# Minibinder interface with the IS66 family transposase of Limosilactobacillus reuteri

Target sequence: MSIWTAYCLVHIRREFYHITCLLNKEQLKNSKAYRVLQLMRPIFHEEKQLTYSNHKEKLVQRRLHVKPLMDKLYTYLENISFPQGRLKAAINNALKLRKRVYQIFEDGRVPLTNNPVEQAIRPSTLIRKNSLFAKSSA

Starting binder: SYEEDLEMVPIMRFLIEMNQEDPPPPLEDLEAHRRRIRNNIDDPDMVADLLAKVDAIEARVLAQ

Predicted structure:
Amino acid sequence: MSIWTAYCLVHIRREFYHITCLLNKEQLKNSKAYRVLQLMRPIFHEEKQLTYSNHKEKLVQRRLHVKPLMDKLYTYLENISFPQGRLKAAINNALKLRKRVYQIFEDGRVPLTNNPVEQAIRPSTLIRKNSLFAKSSA
Amino acid sequence: SYEEDLEMVPIMRFLIEMNQEDPPPPLEDLEAHRRRIRNNIDDPDMVADLLAKVDAIEARVLAQ
Repeated sequence: MSIWTAYCLVHIRREFYHITCLLNKEQLKNSKAYRVLQLMRPIFHEEKQLTYSNHKEKLVQRRLHVKPLMDKLYTYLENISFPQGRLKAAINNALKLRKRVYQIFEDGRVPLTNNPVEQAIRPSTLIRKNSLFAKSSA
Repeated sequence: SYEEDLEMVPIMRFLIEMNQEDPPPPLEDLEAHRRRIRNNIDDPDMVADLLAKVDAIEARVLAQ
């Protein structure tokens, strides 16, 4: 379903978050699921910080600021050796959905999140022509 | 122990912040996180500080 495709990254994040809920404190701080979440947070942060006037500019900004972080996430996922149980299922699902997730780098109209109210009512003041470099230097 | 609590607070804070904005978490996830905070941190002041952050997220979710 195409709407489901647009929200794949949010579902992937939720699966790793729920894995962390099963871990005790010793397991959690050293867990691969926690590391995946650490790699995912800047993706959502950078997407939220993008400035653009139209969907074509949004696409350029995503490729510049978001795609390197997504590539880092998927490199990490590909290099996890011998995952077990729910972690294996979450990794395999994320890898299976890679092409659908990467559609955000082919079409600026494809949403990264599933908050349609916010997308439909976004005020023009959230779209700025300010310097984009300050946000990518973190 | 206090040292263990100091180690866990940044992790609990990260997990709170991870879910705070887009999309907002379902309320059951917030309650599960409250339980996790209480189960992993002994210092009552550290627990209270983290639970206040969860309460703030819940208030924003309910205001929508």

All structures here are computed models, so every effect on binding is a prediction rather than a measurement.

## The first helix and the contact near target Lys25

Once Phe14Val is introduced, the binder is predicted to bind more weakly. Phe14, on the binder's first helix, rests against target Tyr34, Leu37, Gln38 and Arg41. Valine is probably too short to cover that surface, though the mutant has no reliable pose to confirm this. The starting design remains the current lead.

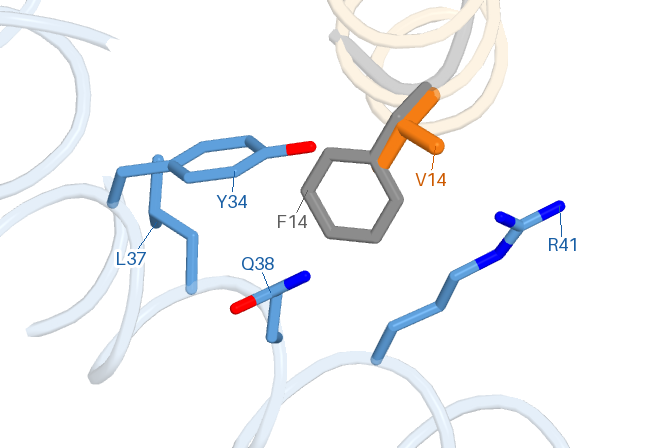
Phe14Val overlaid on the earlier pose beside target Tyr34, Leu37, Gln38 and Arg41, with the old side chain gray, the new one orange and target residues blue. Dashes in these pictures mark polar contacts in a single prediction; the discussion ignores those that don't recur across predictions.

As for Asn19Phe, Asn40Phe and Asp49Glu together, the binder ends up binding far better in the model. On the second helix, Asn40 touches only target Lys25, while Phe40 also reaches Asn24 and Leu28. Phe19, on the first helix, keeps asparagine's contact with target Tyr17, and third-helix position 49 has no steady contact either way. Added nonpolar surface is a plausible cause, but no single swap can be credited. All three enter the current lead.

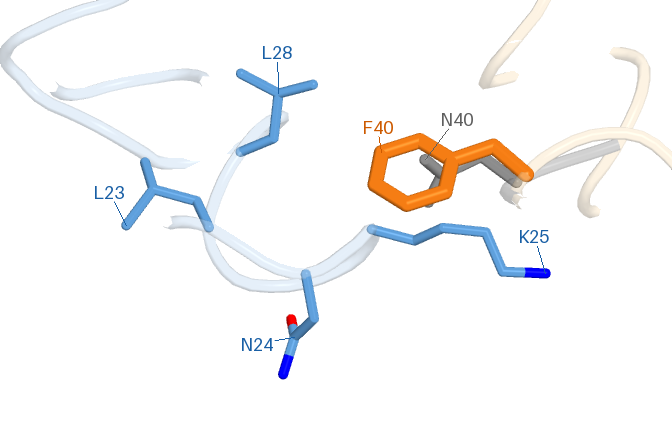
Asn40Phe with target Leu23, Asn24, Lys25 and Leu28.

In a phrase, the prediction for Met8Phe, Phe14His and Glu21Ser is much worse. In the current lead, first-helix Met8 lies against target Lys25 and Lys29, Phe14 covers the patch around target Tyr34, and Glu21 in the loop pairs with target Arg13. The mutant cannot be placed with confidence. A more polar ring at 14, added bulk at 8 or the missing charge at 21 could each contribute, and none is kept.

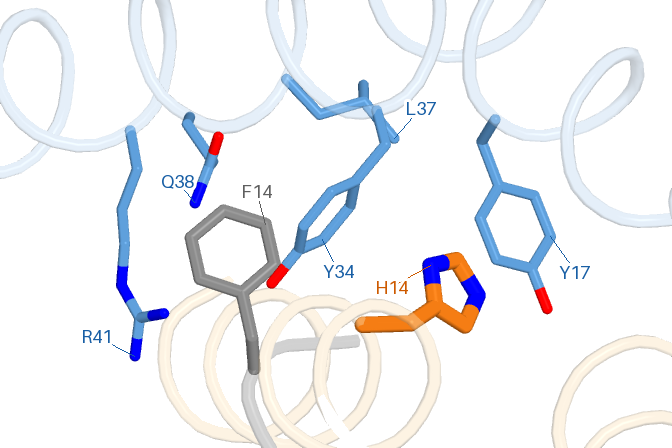
Phe14His overlaid on the earlier pose, near target Tyr34, Leu37, Gln38 and Arg41.

## The patch around target Leu28 and Tyr34

The binding outlook for Ile11Trp is likely negative. Ile11, on the first helix, sits against target Leu28, Lys29 and Tyr34. Tryptophan leaves Lys29 and reaches Leu37 and Gln38, and the binder shifts. Despite some new contacts, binder Glu7 loses its salt bridge to target Lys29, and binder Phe14 loses target Tyr34 and Gln38. The large indole seems to crowd out its neighbor, and Ile11 stays.

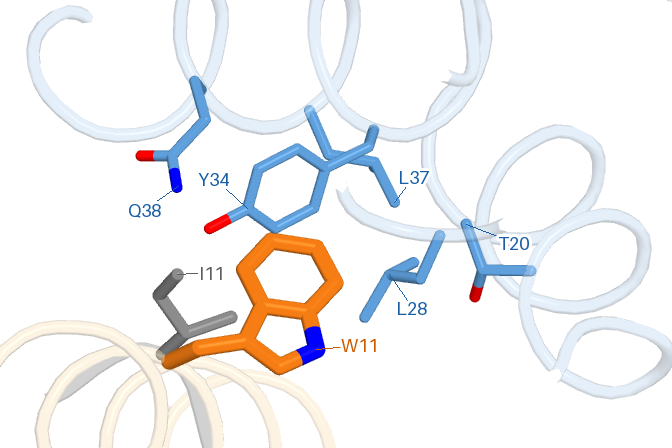
Ile11Trp with target Leu28, Tyr34, Leu37 and Gln38, the old binder overlaid on the new pose.

The complex with the Ile11Tyr mutant is likely no tighter or looser than with the current lead. Tyrosine keeps isoleucine's partners, target Leu28, Lys29 and Tyr34, and binder Leu15 picks up a contact with Tyr34. A single ring apparently fits here without offering an advantage, so the swap is not adopted.

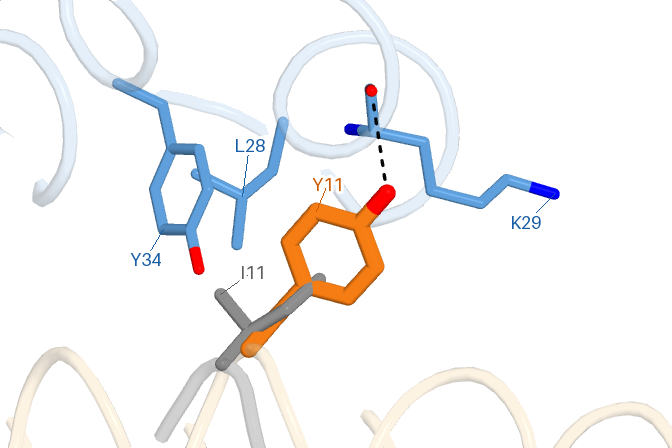
Ile11Tyr with target Leu28, Lys29 and Tyr34.

## Around target Arg41, Tyr17 and Lys25

Once Glu17Phe is introduced, the binder is predicted to become far weaker. Glu17, on the first helix, lies along target Arg41 and forms a salt bridge with it. The mutant yields no dependable pose, so the cause is uncertain, but a bulky nonpolar ring may be a poor replacement for an acid at this charged spot. Glu17 stays.

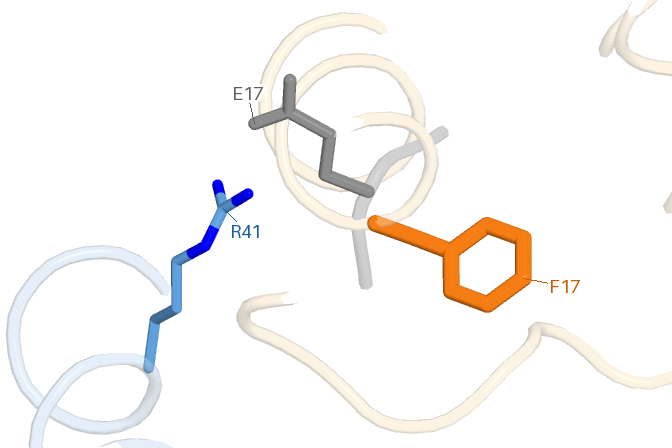
Glu17Phe overlaid on the earlier pose beside target Arg41.

As for Arg36Ser, the binder is expected to bind about as well as before. Arg36, on the second helix, hydrogen-bonds to target Tyr17 and the backbone of Thr20, and leans on Cys21. Serine only grazes Cys21, while binder His33 gains a backbone hydrogen bond with target Tyr17. Arginine's bonds may be worth little in competition with water, or the new bond may compensate. The current lead is unchanged.

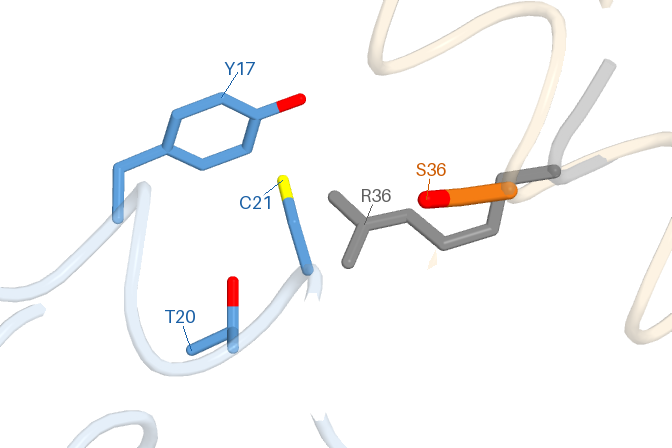
Arg36Ser with target Tyr17, Thr20 and Cys21.

Summed up in a word, the forecast for Glu4Tyr, Met8Ile and Phe14Tyr, all on the first helix, is worse. Tyr4 trades a salt bridge with target Lys25 for contact with Lys25 and Glu26. Ile8 keeps target Lys25 but loses Lys29. Tyr14 gains a hydrogen bond to the backbone of target Gln38 but loses Leu37. Lost nonpolar contact may outweigh the new bond, although the swaps cannot be judged separately. The mutant is set aside.

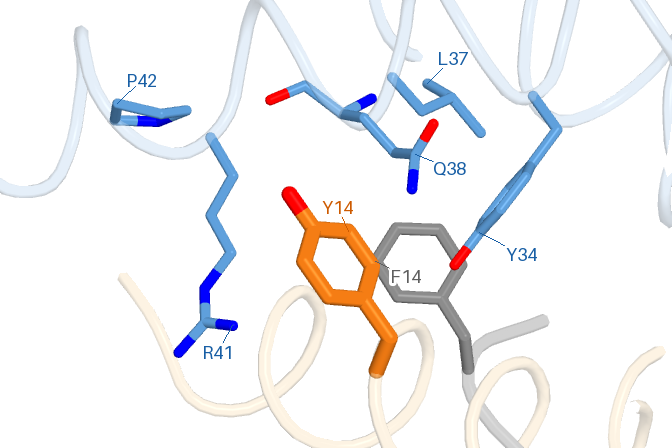
Phe14Tyr with target Tyr34, Leu37, Gln38, Arg41 and Pro42.

## The loop and the flanks of the interface

For Asp22Leu, the binding outlook is likely neutral. Asp22, in the loop after the first helix, only brushes target Arg13, Thr113 and Asn115. Leucine settles against Asn115, but this polar neighbor probably offers little to a nonpolar side chain. Asp22 is retained.

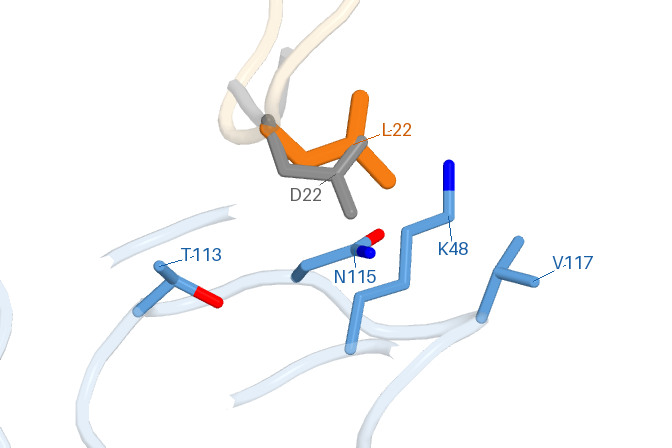
Asp22Leu with target Lys48, Thr113, Asn115 and Val117.

The complex with the mutant bearing Tyr2Phe, Glu21Ser and Phe40Asn is likely far looser than with the current lead. Binder Tyr2 has no steady contact, but the other swaps remove the acid that pairs with target Arg13 and the ring that covers target Asn24, Lys25 and Leu28. Either loss could matter, and there is no trustworthy pose to tell them apart. None of the swaps is kept.

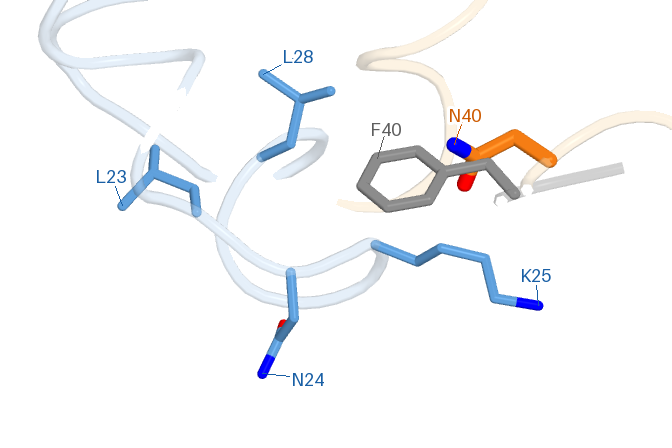
Phe40Asn overlaid on the earlier pose, near target Leu23, Asn24, Lys25 and Leu28.

Once Glu17Asp is introduced, predicted binding is neither tighter nor weaker. The shorter acid hardly reaches target Arg41, and binder Arg36 loses its hydrogen bond to target Tyr17. The salt bridge at 17 therefore looks dispensable, which suggests that phenylalanine's trouble is its bulk or lack of charge. The current lead keeps Glu17.

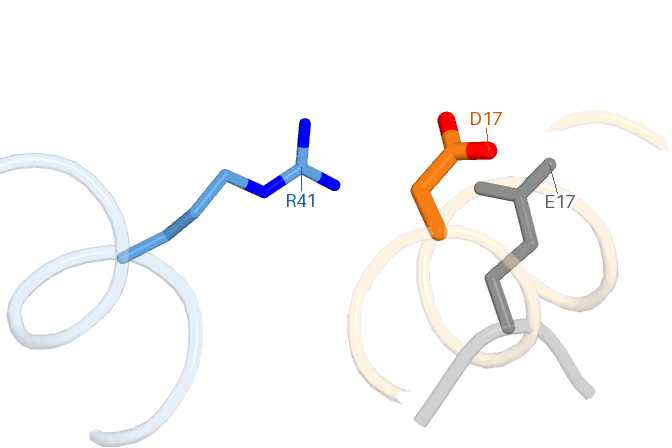
Glu17Asp beside target Arg41.

As for Asp22Glu, modeled binding ends up about where it was. The longer acid turns aspartate's glancing contacts into a firmer one with target Asn115, much as leucine does. With such different side chains faring alike, this loop position seems to contribute little, and the swap is not carried forward.

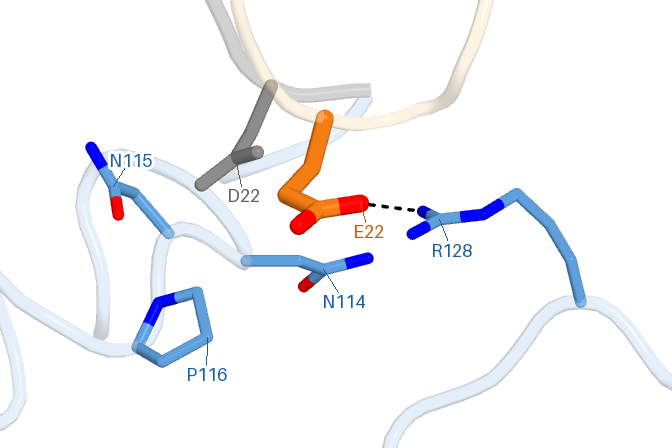
Asp22Glu with target Asn114, Asn115, Pro116 and Arg128, the old binder overlaid on the new pose.

The one-word prediction for Glu4Lys is neutral. Near the start of the first helix, Glu4 forms a salt bridge with target Lys25. Lysine pairs with target Glu26 instead, but also comes close to the like charge of Lys29. This edge of the target carries both charges, which may explain why it accepts either. Glu4 stays.

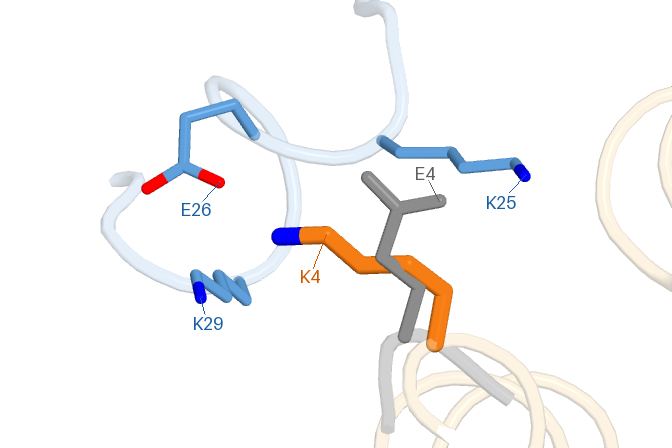
Glu4Lys with target Lys25, Glu26 and Lys29.

## The surface between target Tyr17 and Arg41

The binding outlook for Phe14Trp is likely positive. Tryptophan meets the same target residues as phenylalanine, Tyr34, Leu37, Gln38 and Arg41, and its broader ring probably covers them more fully. The binder's loop also gains contacts: Glu21 with target Arg41, and Pro23 with target Phe44 and, through a backbone hydrogen bond, Arg13. Binder Arg36 gives up its bond to target Tyr17. Trp14 joins the current lead.

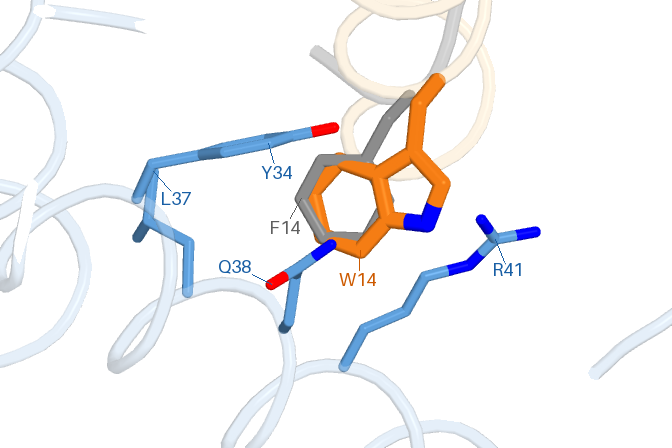
Phe14Trp with target Tyr34, Leu37, Gln38 and Arg41.

The complex with the Leu15Phe mutant is likely tighter than with the current lead. Leu15, on the first helix, touches only target Tyr34, whereas phenylalanine spans Tyr17, Thr20, Leu28, Tyr34 and Leu37. The ring appears to fill a largely hydrophobic hollow that leucine leaves partly empty. Binder Glu17 also gains contact with target Arg41. This mutant becomes the current lead.

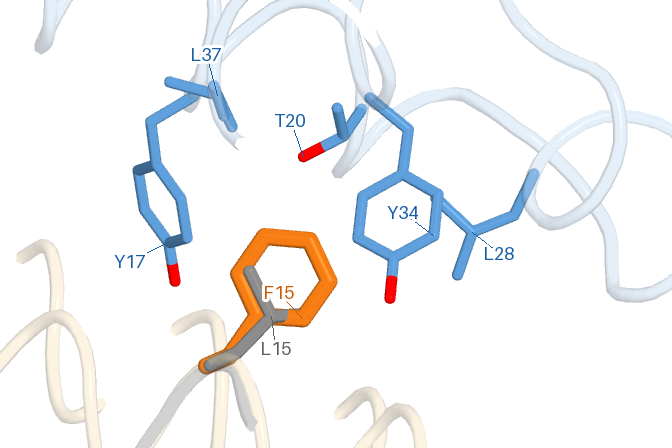
Leu15Phe with target Tyr17, Thr20, Leu28, Tyr34 and Leu37, the old binder overlaid on the new pose.

## The second helix and the adjoining loop

Once Phe40Gly is introduced, the binder is expected to bind far more weakly. Glycine preserves a backbone hydrogen bond with target Lys25 but loses the ring's contact with Asn24, Lys25 and Leu28. Binder Met8, Glu17 and Met18 also lose contacts, despite gains at His33 and Arg36. The ring probably anchors this side of the interface, and glycine may also loosen the helix. Phe40 stays.

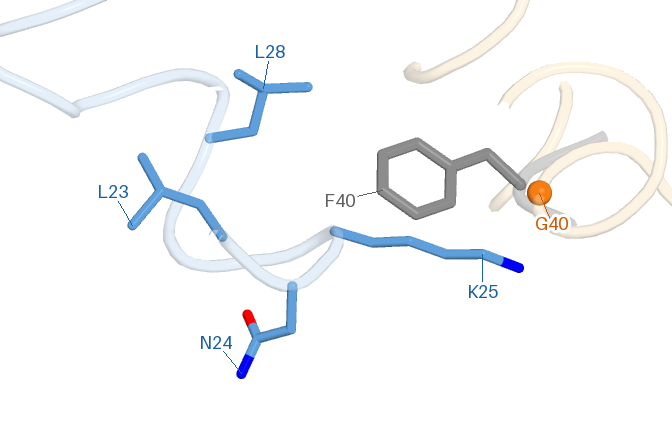
Phe40Gly with target Leu23, Asn24, Lys25 and Leu28.

As for Asp22Gln, Asp29Ala and Gln64Asp, the binder ends up with far worse predicted binding. In the current lead, Asp22 forms a salt bridge with target Lys48, while glutamine hydrogen-bonds to target Arg14 instead. Second-helix Asp29 pairs with Arg14 and hydrogen-bonds with target Tyr17 and His18, all of which alanine loses. Terminal position 64 makes no steady contact either way. The pose shifts, pulling binder Ile11 off target Leu28 and Lys29. Losing Asp29 is a plausible cause, but it is not tested alone. The swaps are discarded.

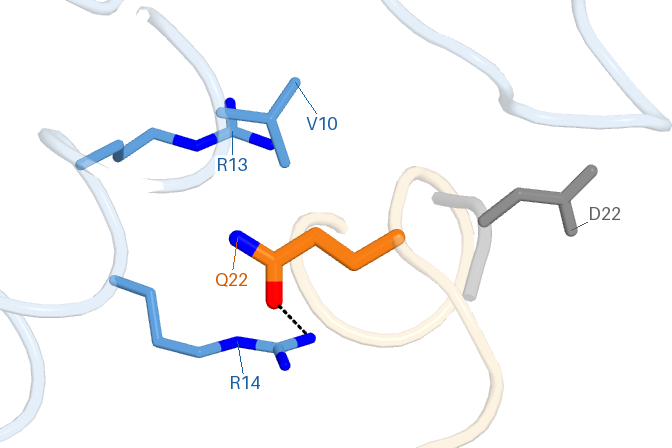
Asp22Gln with target Val10, Arg13 and Arg14, the old binder overlaid on the new pose.

## What the target wants from a binder

The best design overall carries Phe14Trp, Leu15Phe, Asn19Phe, Asn40Phe and Asp49Glu. It is predicted to bind far better than the starting design, with a confidently modeled interface.

Final binder: SYEEDLEMVPIMRWFIEMFQEDPPPPLEDLEAHRRRIRNFIDDPDMVAELLAKVDAIEARVLAQ

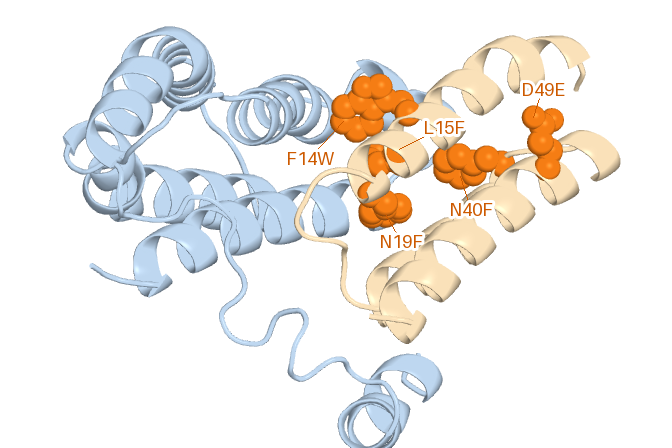
The final complex, with the target pale blue, the binder pale orange and side chains that differ from the start as orange spheres.

The predictions favor large aromatic side chains at three binder positions: tryptophan at 14 against target Tyr34, Leu37, Gln38 and Arg41, phenylalanine at 15 between target Tyr17 and Tyr34, and phenylalanine at 40 over target Asn24, Lys25 and Leu28. Binder position 11 accepts isoleucine or tyrosine. Phe19 rests on target Tyr17, though its own contribution is untested.

Around this core, the models place binder acids against the target's basic residues: Glu17 and Glu21 with Arg41, and Asp29 with Arg14. Glu21 and Asp29 seem worth keeping, although they are only replaced alongside other swaps. Binder positions 4, 22 and 36 tolerate the single swaps tried, with no predicted gain.

The predictions argue against small side chains at binder positions 14 and 40, tryptophan at 11, and phenylalanine in place of the acid at 17.